Student: The target is a bacterial DUF1122 domain-containing protein: MRLSKTTIDDLRSRLREGTEWGEGRFYAVKVKVGRFAEEEDFVMVLEDKHILTVKLFYGREPYWKPWAELFDIDTSFFESPAEDWLYRLLSDRFDRLFVEYYTDPKTMWELKKGVPVEETRLGKKLRDLGYVRFRDWYIPEGGREGGYKIQAER

The starting design is a 67-residue minibinder: MTDAERAKEVSKIIDGLAEDNKAVHRINRDVKETGGDPEVAKMLHDILVVMHESLEPLVLIEIILQQ

Backbone model:
Amino acid sequence: MRLSKTTIDDLRSRLREGTEWGEGRFYAVKVKVGRFAEEEDFVMVLEDKHILTVKLFYGREPYWKPWAELFDIDTSFFESPAEDWLYRLLSDRFDRLFVEYYTDPKTMWELKKGVPVEETRLGKKLRDLGYVRFRDWYIPEGGREGGYKIQAER
Amino acid sequence: MTDAERAKEVSKIIDGLAEDNKAVHRINRDVKETGGDPEVAKMLHDILVVMHESLEPLVLIEIILQQ
């Protein structure tokens, strides 16, 4: 249930190495550990610009399965090559993913038109990665103005 | 009841609450956007806070039960 040490070390290495995004490099900078010993938090940056925060929960025996959570996301992340790279990297390791998506203008526009979350731009990307169960809800305190969060599971 | 059965019941509760939460948010946004009563908007916001405070631990409980 908990991710193995080898899996965790590989994930850390890939996050720190990052990927190219235009003329810059998108990569992780570790920040102070969150509440749980099984958590690590990373700020993903493009050069020096904060793009999003990633919280990784590696699992806790015997019952707590791993998950990843993406939040404080700059609008530029959505529809970028960094988005696809990060979702694939996390989907290879986590059966449960949370994404705060209120700064994704296309997904938010689709929701206003009544598109189910799993059929939106964001939902389809996660479904293509093998996630099959989706729910979302409003967060009145996600950042400054509140936000929306999707939970994706397989 | 087994934990698997409990998890299914918790999932139904979460699904319903998540949909109600989004509906309340849509109403709150509409009140604000149309210049409706600010007291009503505040009451709806207070409800959204309570709903969110319930959702997060319920999701954690579902995770634990789904062993």
């Amino acid at each position: 249930m908990r991710l193995s040490k080898t899996t965790i070390d590989d994930l850390r290495s890939r996050l720190r190495e990052g990927t190219e995004w235009g003329e810059g490099r998108f990569y992780a900078v570790k920040v102070k550990v969150g509440r749980f010993a099984e958590e690590e938090d990373f700020v993903m940056v493009l050069e020096d610009k904060h793009i999003l925060t990633v919280k990784l929960f590696y699992g806790r025996e015997p019952y707590w399965k791993p998950w990843a959570e993406l939040f404080d996301i700059d609008t530029s992340f959505f529809e970028s090559p960094a988005e696809d790279w990060l979702y694939r990297l996390l989907s290879d390791r986590f059966d449960r993913l949370f994404v705060e998506y209120y700064t994704d203008p296309k997904t938010m526009w689709e929701l206003k038109k009544g598109v189910p979350v799993e059929e939106t731009r964001l939902g389809k990307k996660l479904r293509d990665l093998g996630y099959v169960r989706f729910r979302d809800w409003y967060i009145p305190e996600g950042g400054r103005e509140g936000g929306y969060k999707i939970q994706a599971e397989r | 009841m087994t934990d698997a059965e409990r998890a299914k019941e918790v999932s139904k509760i979460i699904d319903g609450l998540a949909e109600d939460n989004k509906a309340v948010h849509r109403i709150n946004r509409d009140v604000k956007e149309t210049g409706g009563d600010p007291e009503v908007a505040k009451m709806l916001h207070d409800i959204l806070v309570v709903m969110h405070e319930s959702l997060e631990p319920l999701v954690l409980i579902e995770i634990i039960l789904q062993q």

How does it sit?

Tutor: Every structure and outcome here is computed, and nothing is measured. Two helices lie against the target's strands and loops. On the first, D15 and K22 form salt bridges with target R135 and D136, while N21 and H25 meet target Y138. The second lays L48, L55, V59 and I63 along a largely aromatic surface that includes target Y138, W137, F98 and W67.

Student: The first step changes the binder from N to V at position 21, V to L at position 49 and E to Q at position 62. What happens?

Tutor: Predicted affinity decreases sharply. Valine cannot supply N21's hydrogen bond to the target Y138 backbone, glutamine lacks E62's charge for target R135, and leucine adds bulk by target P140. No reliable pose emerges, so these explanations are inferences.

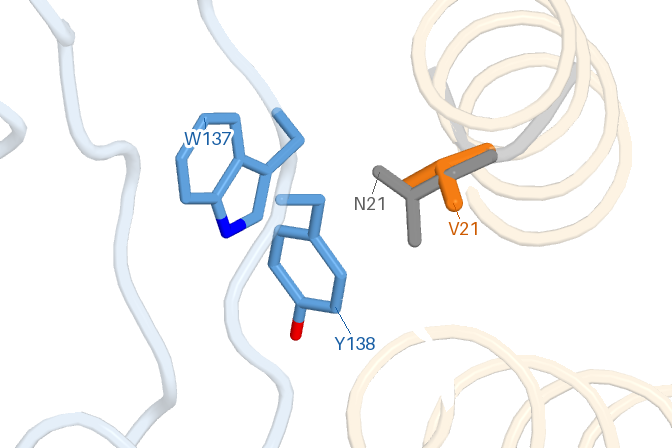
N to V at position 21, overlaid on the earlier pose near target W137 and Y138, with the old side chain gray, the new orange and target residues blue. Throughout, dashed lines are the polar contacts of just the one model drawn; the text counts only contacts that most of the models share.

Student: What about V to Y at position 59, Q to E at position 66 and Q to S at position 67?

Tutor: That underperforms the start in silico. The original residues touch target F98 and W137, R96, and Y63, respectively. Tyrosine may crowd valine's site, though the variant's placement is uncertain.

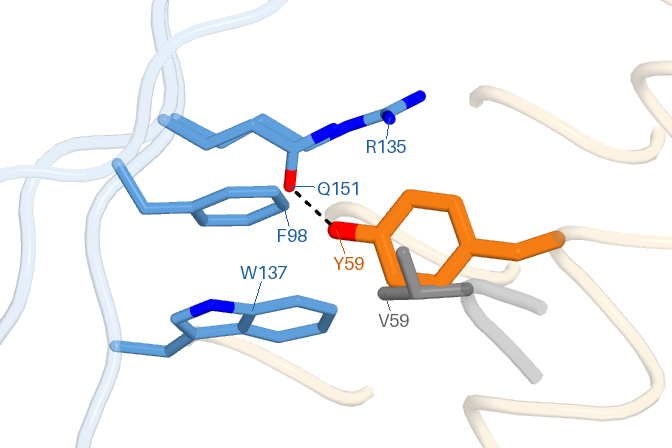
V to Y at position 59, near target F98 and W137.

Student: And R to M at position 6, H to Y at position 25 and H to M at position 45?

Tutor: The set is predicted to be very damaging, with no dependable pose. Binder R6 and H45 make little or no contact, so suspicion falls on losing H25, which rests against target Y138 and hydrogen-bonds to target Y148.

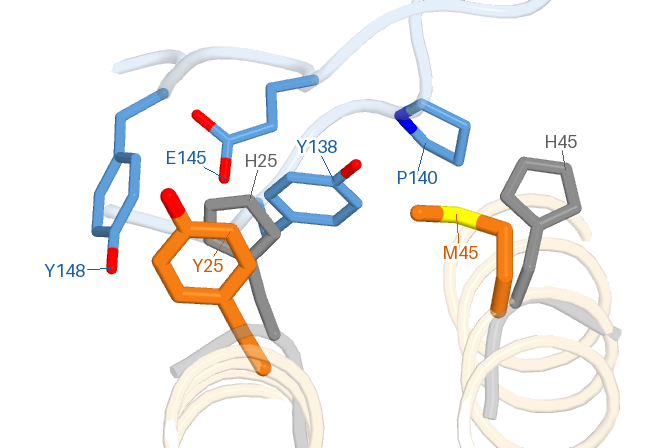
H to Y at position 25 and H to M at position 45, near target Y138, P140 and Y148.

Student: H to L at position 45 with I to Q at position 63?

Tutor: The modelled interface deteriorates badly. Binder H45 only grazes target P140, but I63 lies against target W67 and R96. A polar amide may serve that patch poorly, although the new geometry is unresolved.

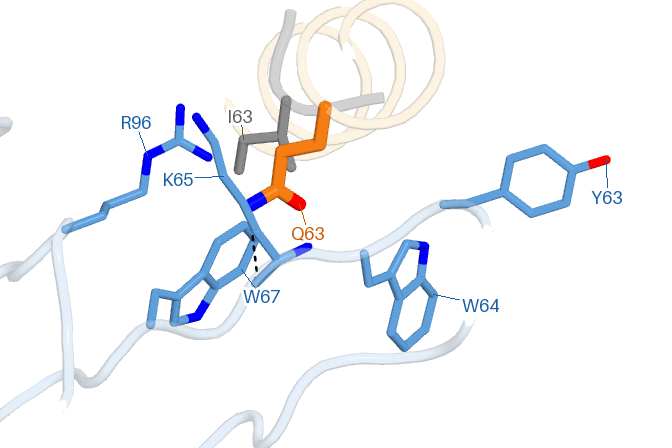
I to Q at position 63, near target W67 and R96.

Student: How do K to Y at position 22 and V to A at position 59 fare?

Tutor: They underperform heavily in silico. Tyrosine gives up the salt bridge to target D136, and alanine offers less surface to target F98 and W137. Either could explain why no clear pose remains.

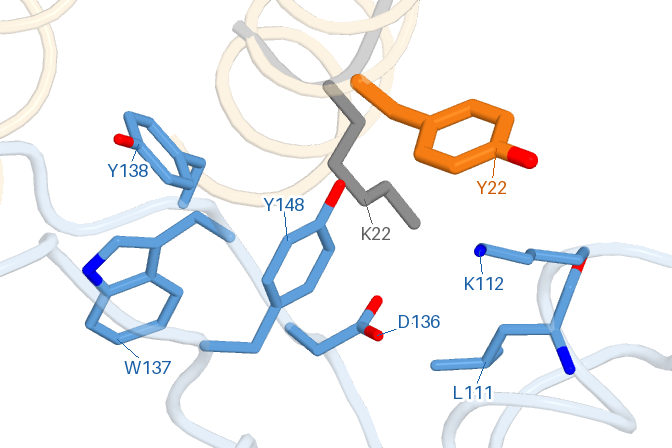
K to Y at position 22, overlaid on the earlier pose near target D136, W137 and Y148.

Student: Next come H to F at position 25, E to W at position 62 and Q to M at position 67.

Tutor: Predicted affinity decreases steeply, and placement is uncertain. Phenylalanine cannot hydrogen-bond to target Y148, nor can tryptophan form a salt bridge with target R135. Methionine's effect on the contact with target Y63 is unknown.

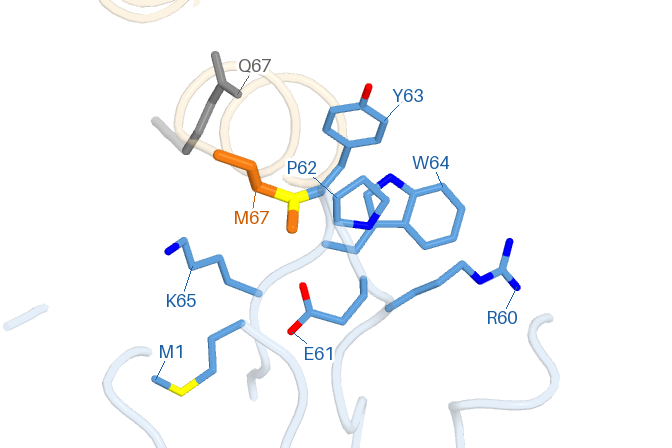
Q to M at position 67, near target Y63 and W64.

Student: What of L to Y at position 55, E to I at position 62 and I to T at position 64?

Tutor: This step is predicted to be severely damaging. It alters hydrophobic contacts with target W137 and W64 and removes a charge facing target R135. Without a trustworthy pose, the cause stays open.

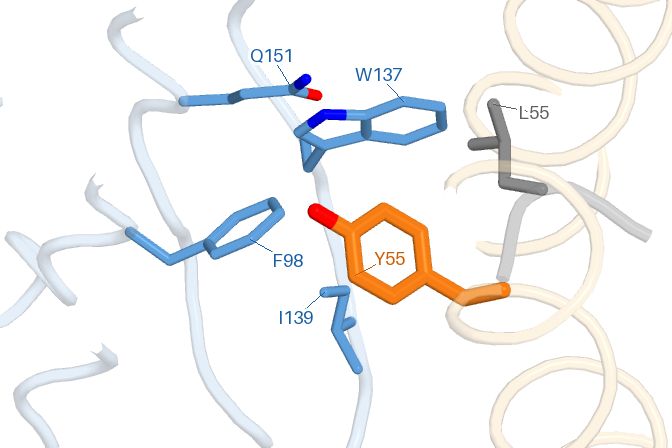
L to Y at position 55, near target F98 and W137.

Student: H to Y at position 25, E to L at position 56 and Q to Y at position 66?

Tutor: The modelled interface deteriorates greatly. The originals make polar contacts with target Y148, K149 and R96, respectively. Greasier side chains may fail to replace them, but their own contacts cannot be assigned.

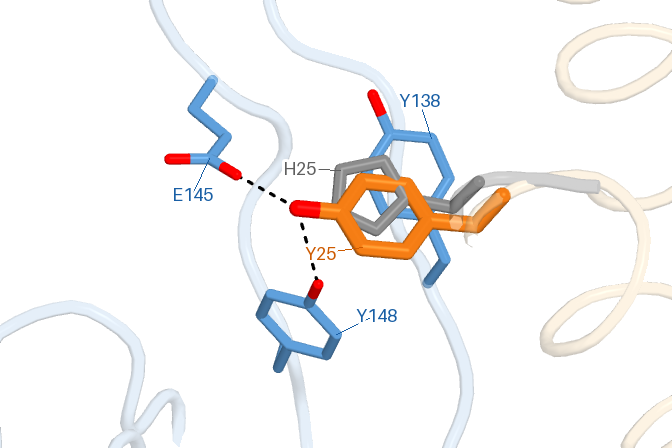
H to Y at position 25, near target Y138, E145 and Y148.

Student: And L to F at position 55 with E to Q at position 62?

Tutor: There is a large decrease in predicted affinity, with no settled pose. Phenylalanine may fit target W137 less well than leucine, while glutamine keeps glutamate's size but loses its ionic attraction to target R135.

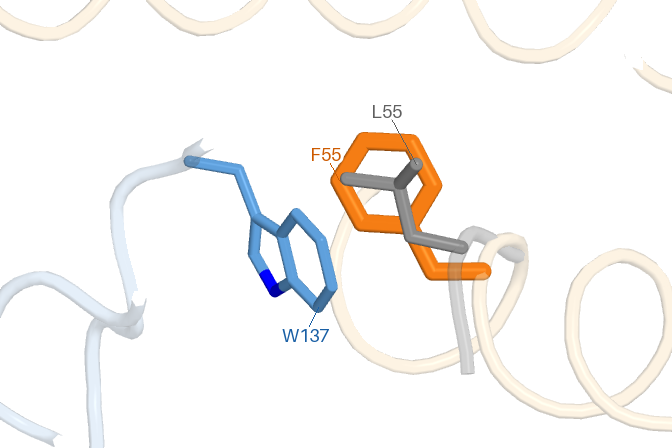
L to F at position 55, overlaid on the earlier pose beside target W137.

Student: What follows from H to Y at position 25, E to S at position 53 and L to D at position 60?

Tutor: The variant underperforms in silico and cannot be placed reliably. Binder E53 has no steady partner. Likelier causes are disturbing H25's contacts or putting a charge where L60 meets target W64 and W67.

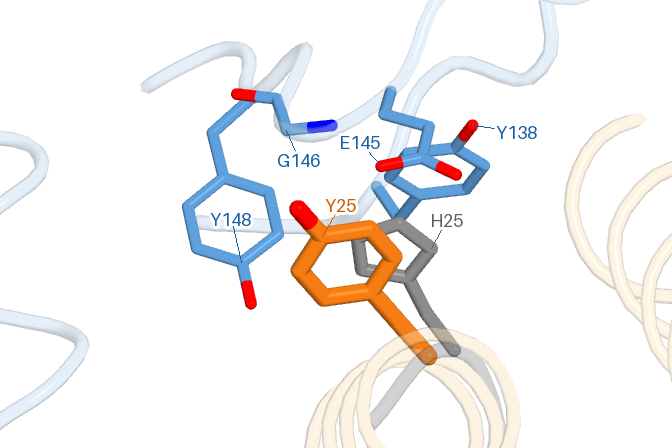
H to Y at position 25, near target Y138, G146 and Y148.

Student: K to E at position 22, R to I at position 29 and Q to R at position 66?

Tutor: Together they are predicted to be highly damaging. Binder R29 only brushes target K112, but the other replacements would set acid against target D136 and base against target R96. Repulsion is plausible, though no firm pose confirms it.

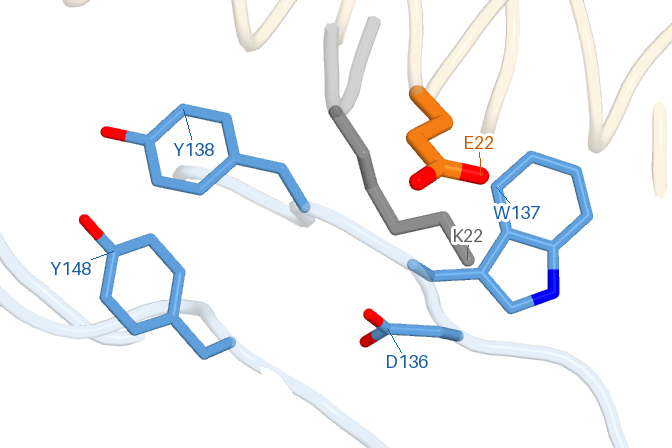
K to E at position 22, near target D136 and Y148.

Student: How about H to R at position 25 and L to F at position 60?

Tutor: Predicted affinity decreases, and the pose is doubtful. Arginine may not reproduce histidine's compact fit against target Y138 and Y148, and phenylalanine adds bulk by target W64 and W67. The start remains the current lead.

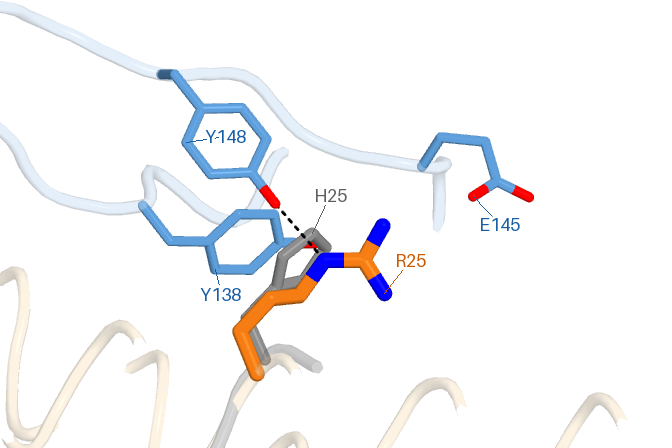
H to R at position 25, near target Y138 and Y148.

Student: And G to A at position 16, H to N at position 52 and Q to E at position 66?

Tutor: Predicted affinity increases greatly, making this the current lead. Binder N52 keeps histidine's packing against target I139 and P140 and adds a hydrogen bond to target W137. Binder E66 trades a hydrogen bond to target R96 for salt bridges with R96 and R133, despite nearby target E153. Binder A16 has no steady contact but may stabilize its helix.

Elsewhere, binder R29 gains a hydrogen bond to the target K112 backbone, while K22 leaves target W137 and Y148. No replacement earns sole credit, and E66 also appears in an earlier losing combination.

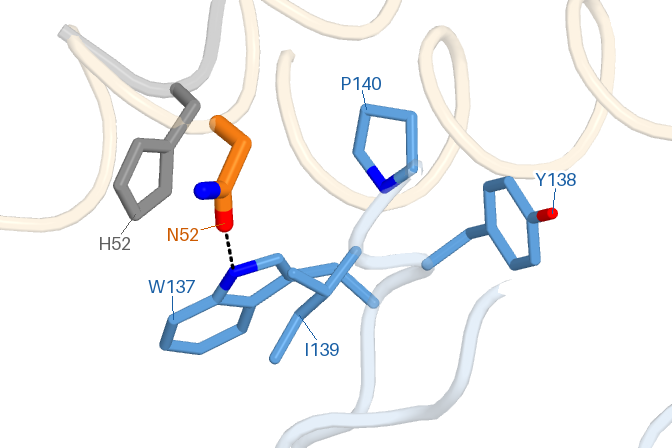
H to N at position 52, near target W137, I139 and P140.

Student: On that design, what do A to G at position 18 and L to Y at position 55 do?

Tutor: The modelled interface deteriorates markedly. Glycine loses alanine's light touch on target D136 and W137 and may loosen the helix. Tyrosine still meets W137, but binder V59 no longer does, suggesting disturbed packing.

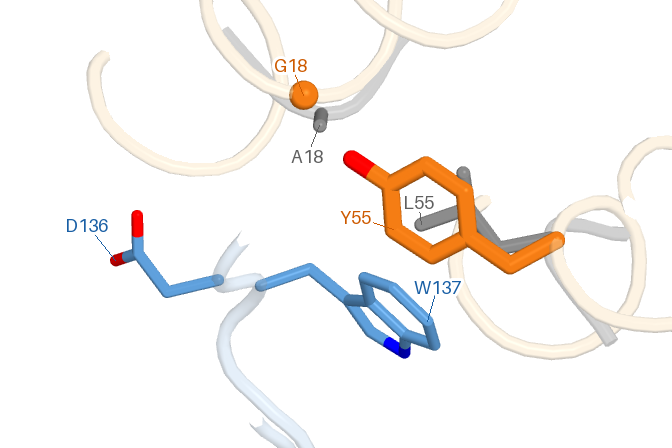
L to Y at position 55 and A to G at position 18, near target D136 and W137.

Student: R to K at position 29 with N to H at position 52?

Tutor: This underperforms the current lead by a wide margin in silico. Lysine loses contact with target K112, and histidine loses the hydrogen bond to target W137. Binder H45 and V59 also slip off target P140 and W137. That supports a role for N52 without isolating it.

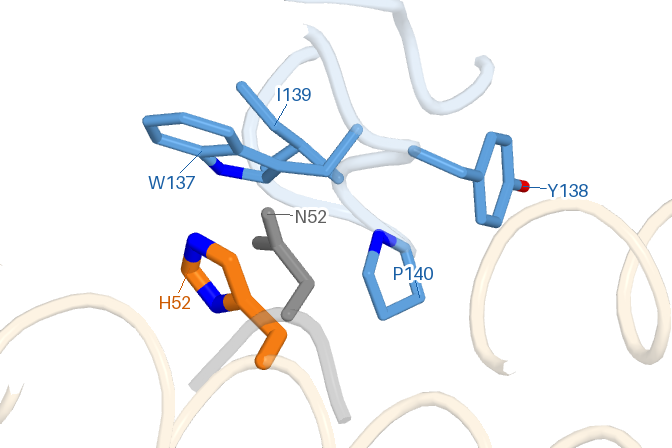
N to H at position 52, near target W137, I139 and P140.

Student: What about R to M at position 29 and P to K at position 57?

Tutor: The pair is predicted to be advantageous and joins the current lead. Methionine rests against target K112 without arginine's hydrogen bond. Position 57 has no steady contact either way, but removing proline may regularize the second helix. Binder A18 now packs against target W137, although N52 loses target P140 and E66 its bridge to target R133. The contacts alone do not explain the gain.

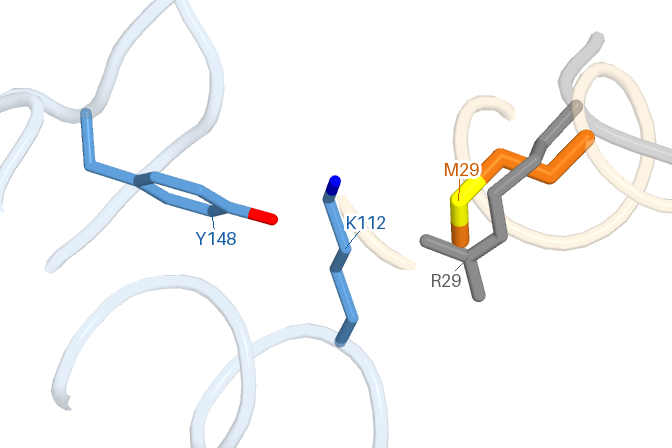
R to M at position 29, near target K112 and Y148.

Student: A to M at position 18 with L to F at position 55?

Tutor: Predicted affinity decreases drastically, leaving no credible pose. Both original residues lie against target W137, so enlarging them together probably overfills that space.

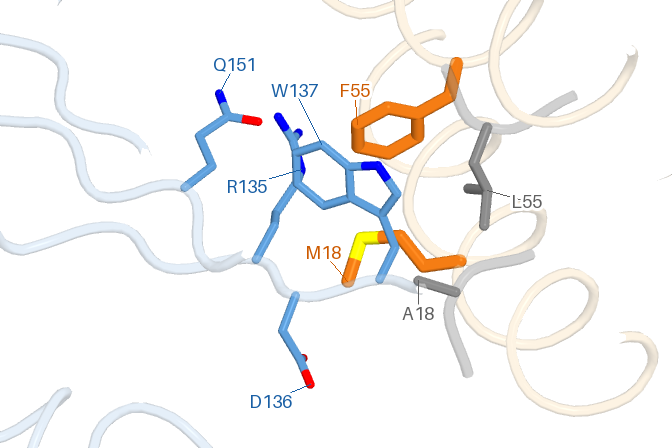
A to M at position 18 and L to F at position 55, near target D136 and W137.

Student: And E to K at position 19, V to I at position 40 and L to G at position 60?

Tutor: They are predicted to be tolerated, with essentially no change, and are not carried forward. None of these positions steadily touches the target before or after, including L60, which has lost its starting contacts.

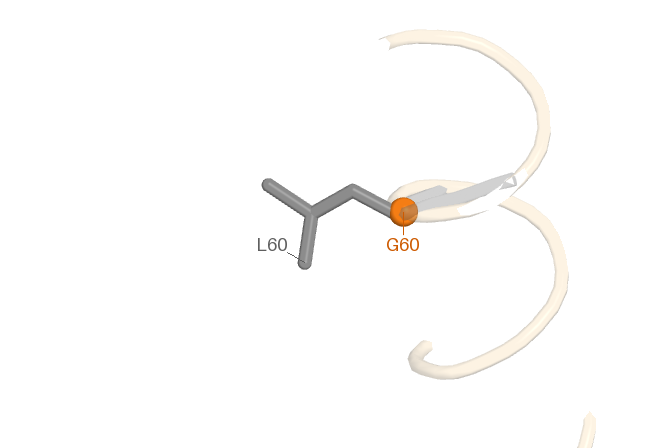
L to G at position 60, with no target residue close enough to draw.

Student: Which design comes out best?

Tutor: The one carrying A16, M29, N52, K57 and E66. It far outperforms the start in silico, with a confidently predicted interface: MTDAERAKEVSKIIDALAEDNKAVHRINMDVKETGGDPEVAKMLHDILVVMNESLEKLVLIEIILEQ

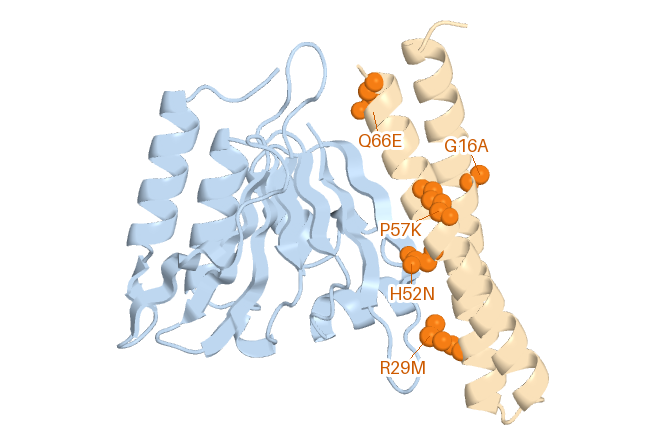
The final complex, with the target pale blue, the binder pale orange and side chains differing from the start as orange spheres.

Student: So what does this target want from a binder?

Tutor: The predictions favor modestly sized nonpolar side chains against its aromatic surface: binder A18, L55 and V59 around target W137, L48 on target Y138 and P140, and I63 by target W67. Among these sit compact polar groups, with binder N21 and H25 at target Y138 and N52 hydrogen-bonding to target W137. Charges are best matched, with binder D15 and E62 facing target R135, K22 facing target D136 and E66 facing target R96.

They disfavor aromatic bulk at binder position 55, larger residues at 25, loss of charge at 22 or 62, and possibly helix-breaking residues within the helices. Because the replacements all come in groups, each preference remains an inference.